# Fitting a nanobody to a mixed aromatic and polar surface

Oily and polar groups make different demands on a binder. Covering an oily side chain releases water and is usually favorable, while covering a hydroxyl or a backbone amide carries a cost unless a new hydrogen bond replaces the water. This site has both kinds, with methionines, phenylalanines and isoleucines lying near tyrosines and a short serine-glycine loop.

The target is a polyhydroxyalkanoic acid system protein from Cellvibrionales, possibly a single domain of it, and the binder is a 125-residue nanobody. Every structure here, and every gain, loss or tie in this design run, is a computed estimate and not a measurement.

Target sequence: MSSISISKSHNMSNMQLQSLVEGLGRDLQLKYGGNYQIKDNLVTYTYSGIKAQISFDKLEVNIQASLGFMMTAFKGAIEEKINLYLEEKIS

Starting nanobody: QVQLQESGGGLVQAGGSLRLSCAASGGTSGILVMGWFRQAPGKEREFVAASLVRFGVTYYADSVRGRFTISRDNAKNTVYLEMNSLKPEDTAVYYCAAAGEDDDKTLRAEDFEFWGQGTQVTVSS

Modelled complex:
Amino acid sequence: MSSISISKSHNMSNMQLQSLVEGLGRDLQLKYGGNYQIKDNLVTYTYSGIKAQISFDKLEVNIQASLGFMMTAFKGAIEEKINLYLEEKIS
Amino acid sequence: QVQLQESGGGLVQAGGSLRLSCAASGGTSGILVMGWFRQAPGKEREFVAASLVRFGVTYYADSVRGRFTISRDNAKNTVYLEMNSLKPEDTAVYYCAAAGEDDDKTLRAEDFEFWGQGTQVTVSS
Repeated sequence: MSSISISKSHNMSNMQLQSLVEGLGRDLQLKYGGNYQIKDNLVTYTYSGIKAQISFDKLEVNIQASLGFMMTAFKGAIEEKINLYLEEKIS
Repeated sequence: QVQLQESGGGLVQAGGSLRLSCAASGGTSGILVMGWFRQAPGKEREFVAASLVRFGVTYYADSVRGRFTISRDNAKNTVYLEMNSLKPEDTAVYYCAAAGEDDDKTLRAEDFEFWGQGTQVTVSS
């Protein structure tokens, strides 16, 4: 198993952060399937071979994901996709 | 039962290009990954490229990275392998393969559940 750890600084307001937290799990589930849970500022997303935790504070967005064996081969491509998404949403 | 059918193989000169297709039919909803393997005469079947069905991410063997492109048409349940800058060492039977969910599976041939019949690609020098 392998993992992805990404952090990105942001200047979002509390209102923007709350909107992002409430929408992210839903959008991931609608786009890719899987399941999500939201507790405060933490989104936990699970889908076959991936378990991701996305957390937010006033300074950063933090992503921790663990990948199963087959998904590990795709780690680089997944990291790139996450980074591009963050650049788009948090720029 | 998932069925895979390859097409597009043939004879091409070194430096040329070919595009392989693999159409999937049957109960395809449980497929996580689709990809391509190849087997040259006297050698073991080897991994070429794979794509995750839902996330659209791809992975390539080092020997083909930059020359081959895997893509997928979800509406047609079809995966493609565009092969460019072909070399004589690319000569092989190319097999389409698919696998479903399993935490212990890898991109080794033994972990793929469904296979096509194969299509011959021959690259002349």

Residues are numbered sequentially along each chain, with no antibody numbering scheme. The nanobody starts with all three binding loops engaged. From CDR1, Leu32 and Val33 touch target Met71 and Met70, respectively. CDR2 spans the target surface from Tyr47 on a strand to the helical Phe74, Ala77 and Ile78, while CDR3 reaches target Ser48, Met70, Ala73 and Phe74.

## The loops around target Met70 and Met71

The first swap, p.Leu52Gln in CDR2, appears to compromise predicted binding relative to the starting design. Binder Leu52 rests against target Met71 and Phe74, and with glutamine there the complex cannot be modelled reliably. A polar amide may be a poor substitute for leucine in these particular surroundings, though there is no dependable structure to check. The starting design stays.

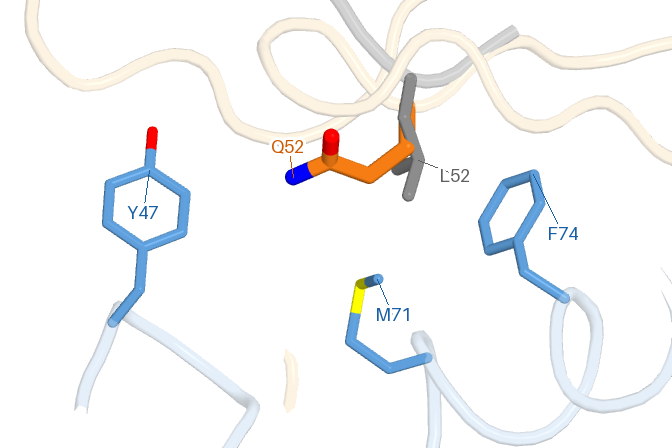
The p.Leu52Gln swap near target Tyr47, Met71 and Phe74, with the old side chain gray, the new one orange and target residues blue. Only one of the repeated predictions is pictured each time, with dashes for its possible hydrogen bonds; the text goes by what most predictions agree on, which may be fewer bonds.

With p.Asp103Tyr in CDR3, the nanobody is predicted to bind about as well as the starting design. The aspartate only grazes target Gly49 and Phe69, whereas the tyrosine lies against target Met1, Gly49, Leu67 and Gly68. The extra contact brings no evident benefit, so the swap is not kept.

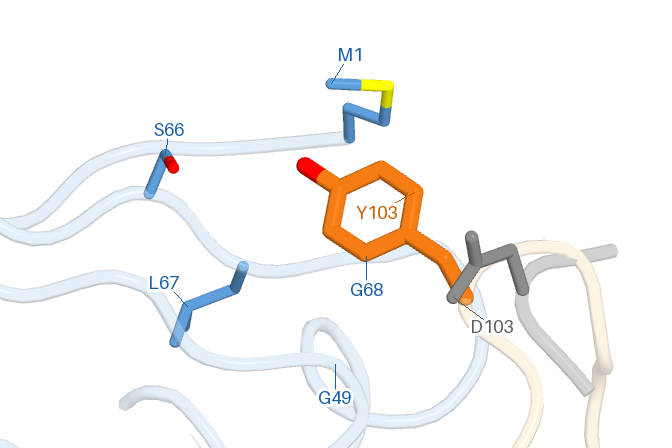
The p.Asp103Tyr swap beside target Met1, Gly49, Leu67 and Gly68.

Next comes p.Leu32Tyr in CDR1, whose computed binding is stronger than that of the starting design. The leucine touches target Met71. The tyrosine instead packs against target Ser48 and Met70 and forms a hydrogen bond to the Ser48 backbone, while binder Lys105 stops packing against Met70. Tyrosine plausibly suits this boundary because its ring can cover methionine while its hydroxyl can satisfy a polar loop. This variant becomes the best design so far.

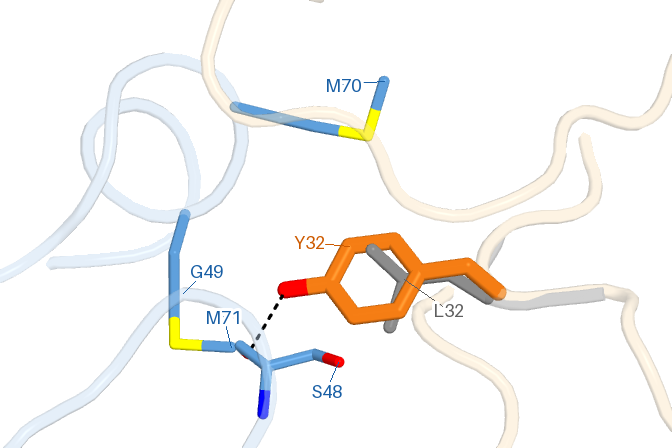
The p.Leu32Tyr swap among target Ser48, Gly49, Met70 and Met71.

## CDR2 between the target's loop and helix

Per the run, combining p.Leu52Gln, p.Arg54Ser and p.Val57Leu boosts predicted binding over the best design so far. Binder Gln52 keeps the leucine's contacts with target Met71 and Phe74. Ser54 still touches target Tyr47, but trades the arginine's hydrogen bond to the backbone of target Tyr32 for one to target Ser48. Leu57 retains the valine's contacts with target Phe74, Ala77, Ile78 and Lys81, and also reaches Met71.

Elsewhere, binder Phe55 gains contact with target Ser48 as Glu101 loses it, and Lys105 returns to target Met70 as Leu107 leaves it. This variant cannot apportion credit among its swaps, but it shows that a glutamine unfavorable in the starting design can belong to a favorable combination. All three swaps are carried forward.

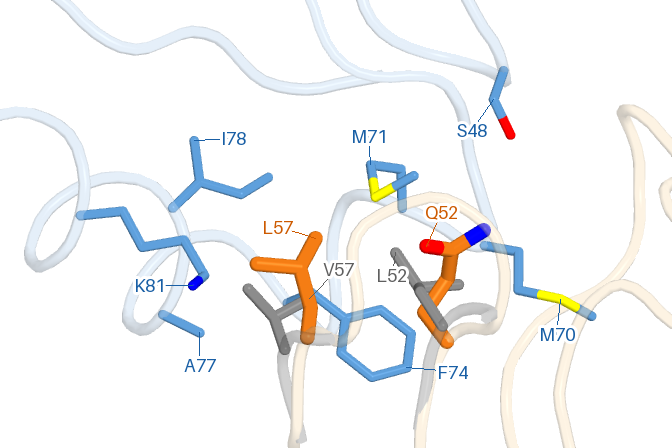
The p.Val57Leu and p.Leu52Gln swaps with target Met71, Phe74, Ala77, Ile78 and Lys81.

## CDR3 and its neighbors near target Phe69

With p.Val33Gln, p.Asp103Tyr and p.Thr106Glu, the nanobody likely ranks far below the best design so far in predicted binding. Before the swaps, binder Val33 packs against target Met70, while Asp103 and Thr106 only brush target Phe69 and Met70, respectively. Afterward, no trustworthy pose emerges. An amide and a charge near methionine could be costly, but no single swap can be blamed, and none is kept.

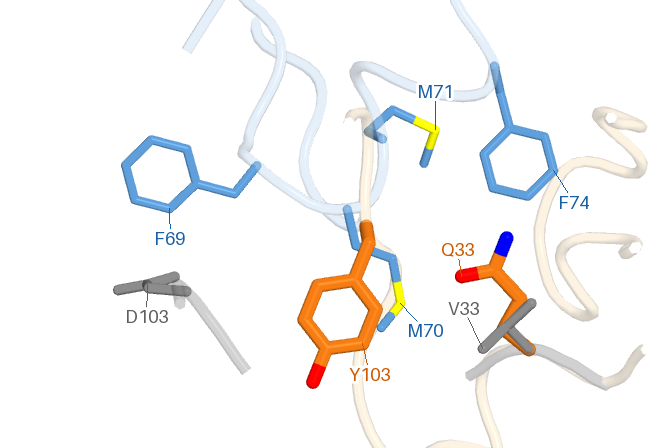
The p.Val33Gln and p.Asp103Tyr swaps, overlaid on the earlier design's pose near target Phe69, Met70, Met71 and Phe74.

For the variant carrying p.Asp103Phe, p.Thr106Pro and p.Glu113Asp, computed binding is much weaker than that of the best design so far. Binder residues 103 and 106 had only marginal contacts, Glu113 had no steady one, and the variant's position on the target is uncertain. The lost contacts are too slight to explain this. Proline restricts the backbone, so a change in the shape of CDR3 is one possibility. The variant is dropped.

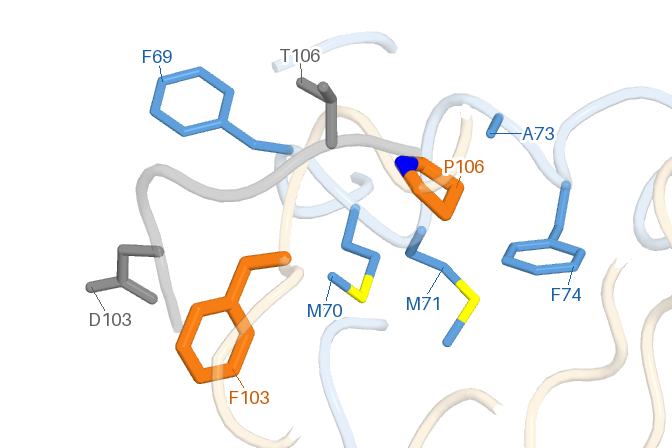
The p.Asp103Phe and p.Thr106Pro swaps, placed on the earlier design's pose beside target Phe69, Met70 and Phe74.

## Binder positions 32 and 52 beside target Ser48 and Met71

The swap p.Tyr32Asn appears to compromise predicted binding severely. Asparagine still forms a hydrogen bond with target Ser48, but the ring's packing against Ser48 and Met70 disappears, and binder Leu57 loses target Met71. New hydrogen bonds from binder Glu101 and Asp103 to the backbones of target Gly49 and Phe69 do not make up the difference. Polarity alone seems insufficient at this position, and binder Tyr32 stays.

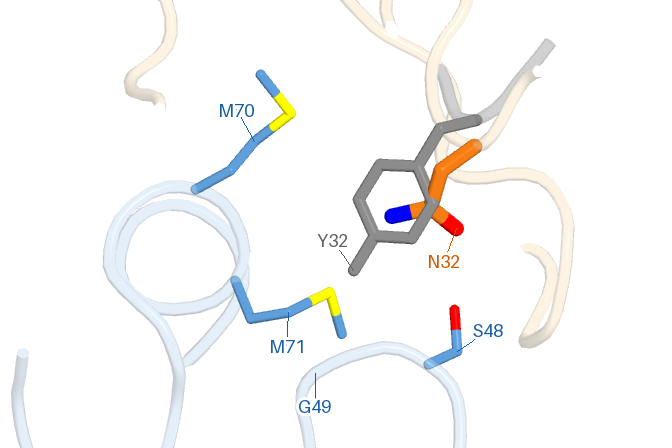
The p.Tyr32Asn swap next to target Ser48, Gly49, Met70 and Met71.

With p.Gln52Leu, which restores the original residue, expected binding falls far below that of the best design so far. Both side chains touch target Met71 and Phe74, so the visible differences lie elsewhere. Binder Ser54 loses its hydrogen bond to target Ser48, Leu57 loses target Met71, and Leu107 replaces Lys105 in packing against target Met70.

This single swap shows that Gln52 matters in the present background, although leucine was preferred in the starting one. Glutamine may help the remodelled CDR2 sit so that its neighbors can make their contacts, and it is retained.

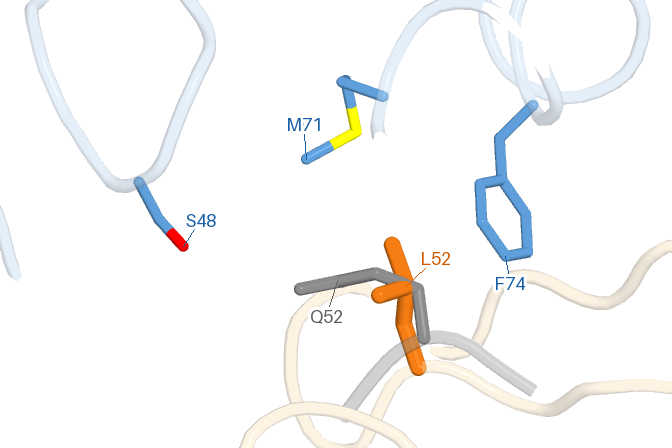
The p.Gln52Leu swap with target Ser48, Met71 and Phe74.

The next variant combines p.Tyr32Thr, p.Ser51Met and p.Gln52Trp, and its modelled binding is weaker than that of the best design so far. Binder Thr32 touches target Met71 in place of the tyrosine's partners, and residue 51 barely meets target Phe74 either way. Trp52 spreads widely, adding target Gly49, Ile50 and Ile78 to Met71 and Phe74.

Binder Val33 and Ala99 gain methionine contacts, but Phe55 loses target Ser48 and Met71, and Ser54 moves its hydrogen bond from Ser48 to target Tyr47. Broader oily contact may not compensate for loosening the hold on Ser48. These swaps are set aside.

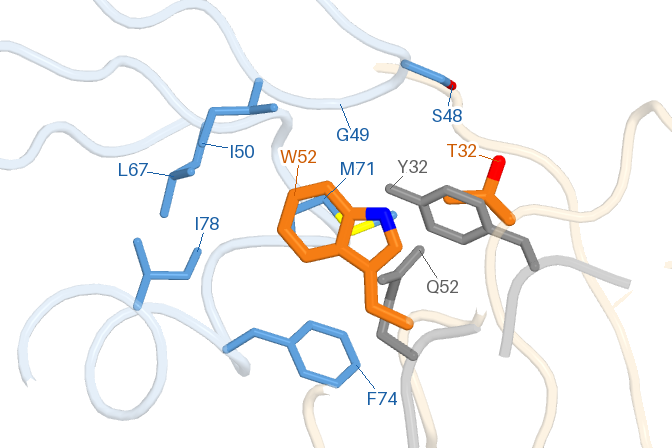
The p.Gln52Trp and p.Tyr32Thr swaps amid target Ser48, Gly49, Ile50, Met71, Phe74 and Ile78.

## The rim at target Phe69 and Ala73

Together, p.Asp103Phe and p.Asp104Val appear to cut predicted binding sharply. Both binder aspartates only skim target Phe69, and the variant has no reliable docked arrangement. Oily residues might seem natural partners for a phenylalanine, but the aspartates could be supporting the loop's shape or its exposure to water. Since tyrosine at 103 was tolerated in the starting design, Asp103 cannot be called essential by itself. Neither swap is kept.

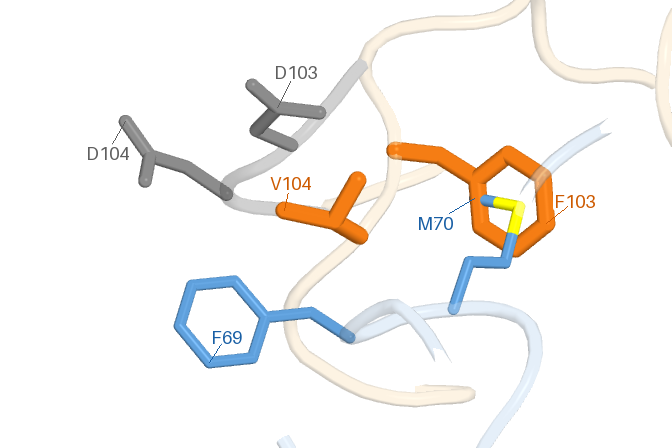
The p.Asp103Phe and p.Asp104Val swaps, superimposed on the earlier design's pose near target Phe69 and Met70.

With p.Thr106Trp, the nanobody likely ranks alongside the best design so far in predicted binding. The threonine hardly touches target Met70, whereas the tryptophan packs against target Phe69. This rim apparently has room for a large ring without rewarding it, and binder Thr106 remains.

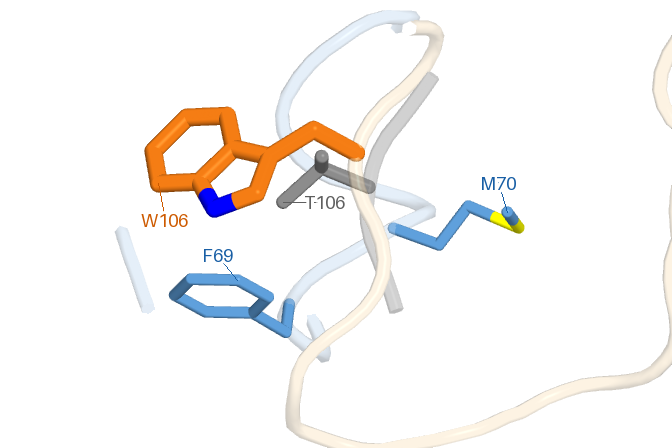
The p.Thr106Trp swap beside target Phe69 and Met70.

For p.Thr58Pro with p.Tyr59Leu, both in CDR2, computed binding is stronger than that of the best design so far. Binder residue 58 only grazes target Phe74 and Ala77, before and after. Leu59 keeps the tyrosine's contact with target Phe74 but gives up Ala73. Binder Val33 also leaves target Met70, and Lys105 loses its backbone hydrogen bond to that residue.

These contacts do not explain the gain. Proline might steady the backbone, or leucine might fit Phe74 better, but the swaps are not tested apart. Both are carried forward.

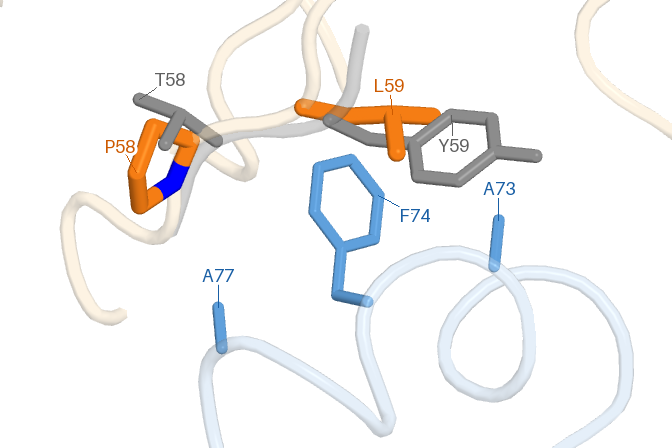
The p.Tyr59Leu and p.Thr58Pro swaps by target Ala73, Phe74 and Ala77.

## CDR2 across the target's tyrosines and Phe74

The combination of p.Tyr32Leu, p.Gln52Leu and p.Phe55Leu appears to be very damaging to predicted binding. It removes the binder tyrosine that bonds to target Ser48, the glutamine against target Met71 and Phe74, and the ring that contacts target Tyr32, Tyr45, Tyr47, Ser48, Ile50 and Met71. No convincing complex results. Leucine has already fared worse than Tyr32 and, in the remodelled CDR2, than Gln52, so the share due to position 55 is unknown. The variant is discarded.

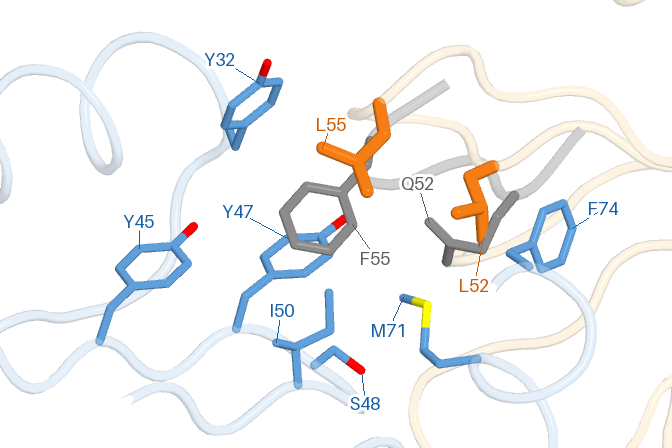
The p.Phe55Leu and p.Gln52Leu swaps with target Tyr32, Tyr45, Tyr47, Ile50, Met71 and Phe74.

With p.Val33Ala and p.Ser54Leu, the nanobody is expected to bind far less well than the best design so far. Binder Val33 now rests on target Phe74, while Ser54 touches target Tyr47 and bonds to Ser48. The variant's pose is unresolved. Alanine could leave a gap, and leucine has no hydroxyl to offer Ser48, so either swap may contribute. Neither is adopted.

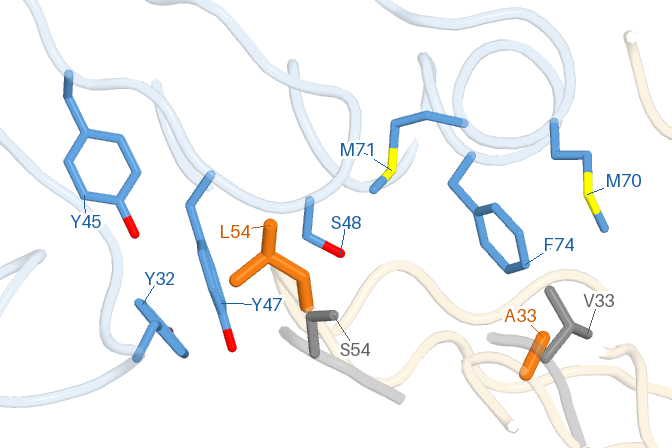
The p.Ser54Leu and p.Val33Ala swaps, laid onto the earlier design's pose near target Tyr47, Ser48, Met70 and Phe74.

In the p.Phe55Gly variant, modelled binding is far weaker than that of the best design so far. Glycine removes the whole side chain nestled among target Tyr32, Tyr45, Tyr47, Ser48, Ile50 and Met71, and no dependable placement is found. The ring probably anchors this end of the interface, though added backbone flexibility may also matter. Binder Phe55 stays.

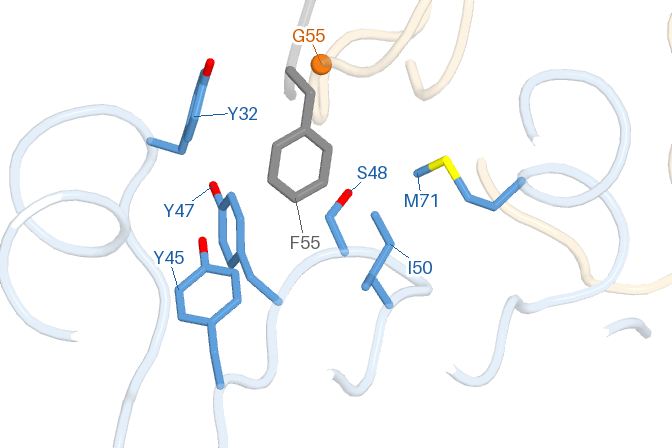
The p.Phe55Gly swap, shown on the earlier design's pose with target Tyr32, Tyr45, Tyr47, Ile50 and Met71.

The swap p.Gln52Val appears to reduce predicted binding greatly. Valine still touches target Met71 and Phe74, and binder Val33 gains target Met70 while Glu101 gains a hydrogen bond to target Ser48. However, binder Phe55 loses Ser48, and Ser54 shifts its hydrogen bond to target Tyr47. The bond between Ser54 and Ser48 also vanishes in the earlier leucine and tryptophan variants built on this CDR2, suggesting that glutamine supports it indirectly. Gln52 is kept.

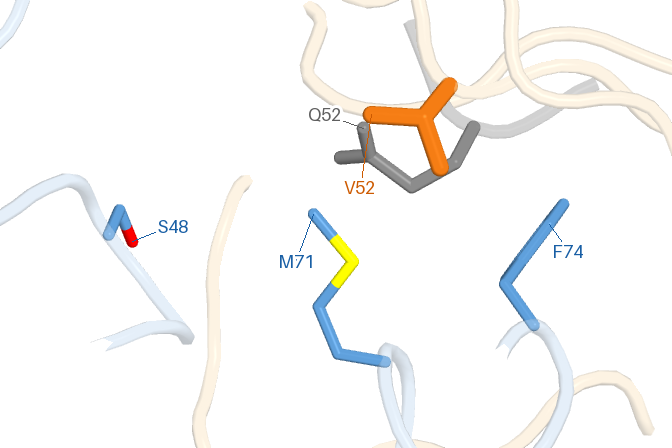
The p.Gln52Val swap near target Ser48, Met71 and Phe74.

## What this target asks of a binder

The best design overall carries p.Leu32Tyr, p.Leu52Gln, p.Arg54Ser, p.Val57Leu, p.Thr58Pro and p.Tyr59Leu. It is predicted to bind far better than the starting nanobody, and its interface is modelled with confidence.

Final nanobody: QVQLQESGGGLVQAGGSLRLSCAASGGTSGIYVMGWFRQAPGKEREFVAASQVSFGLPLYADSVRGRFTISRDNAKNTVYLEMNSLKPEDTAVYYCAAAGEDDDKTLRAEDFEFWGQGTQVTVSS

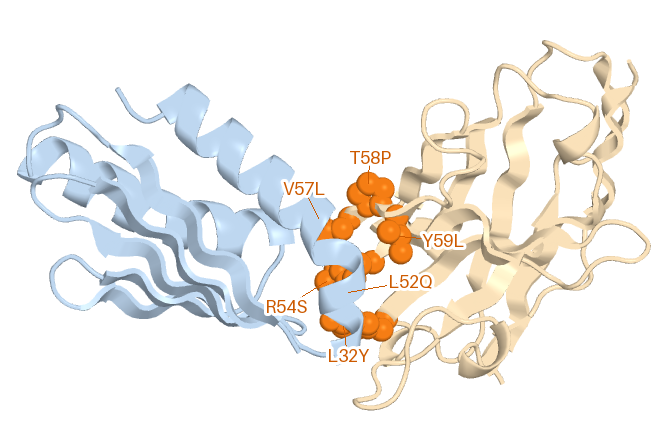
The whole final complex, with the target pale blue, the binder pale orange and the side chains that differ from the start shown as orange spheres.

The predictions favor oily coverage of the target's helical surface together with well-placed polar groups at its Ser48 loop. Binder position 32 is best served by tyrosine, which both packs against target Met70 and bonds to the Ser48 backbone. Position 55 favors keeping phenylalanine against the target's tyrosines and Ile50. Aliphatic side chains at binder 33, 57, 59 and 107 surround target Phe74, although their separate contributions are untested, as is that of Pro58.

Within this CDR2, the predictions favor glutamine at binder 52 alongside a small hydrogen-bonding serine at 54. They disfavor replacing that glutamine with leucine or valine, stripping the ring from 32 or 55, and making the tested multiple swaps in the acidic CDR3. Single aromatic additions at 103 or 106 bring no predicted gain, so a swap here is best judged by what happens to its neighbors' contacts as well as its own.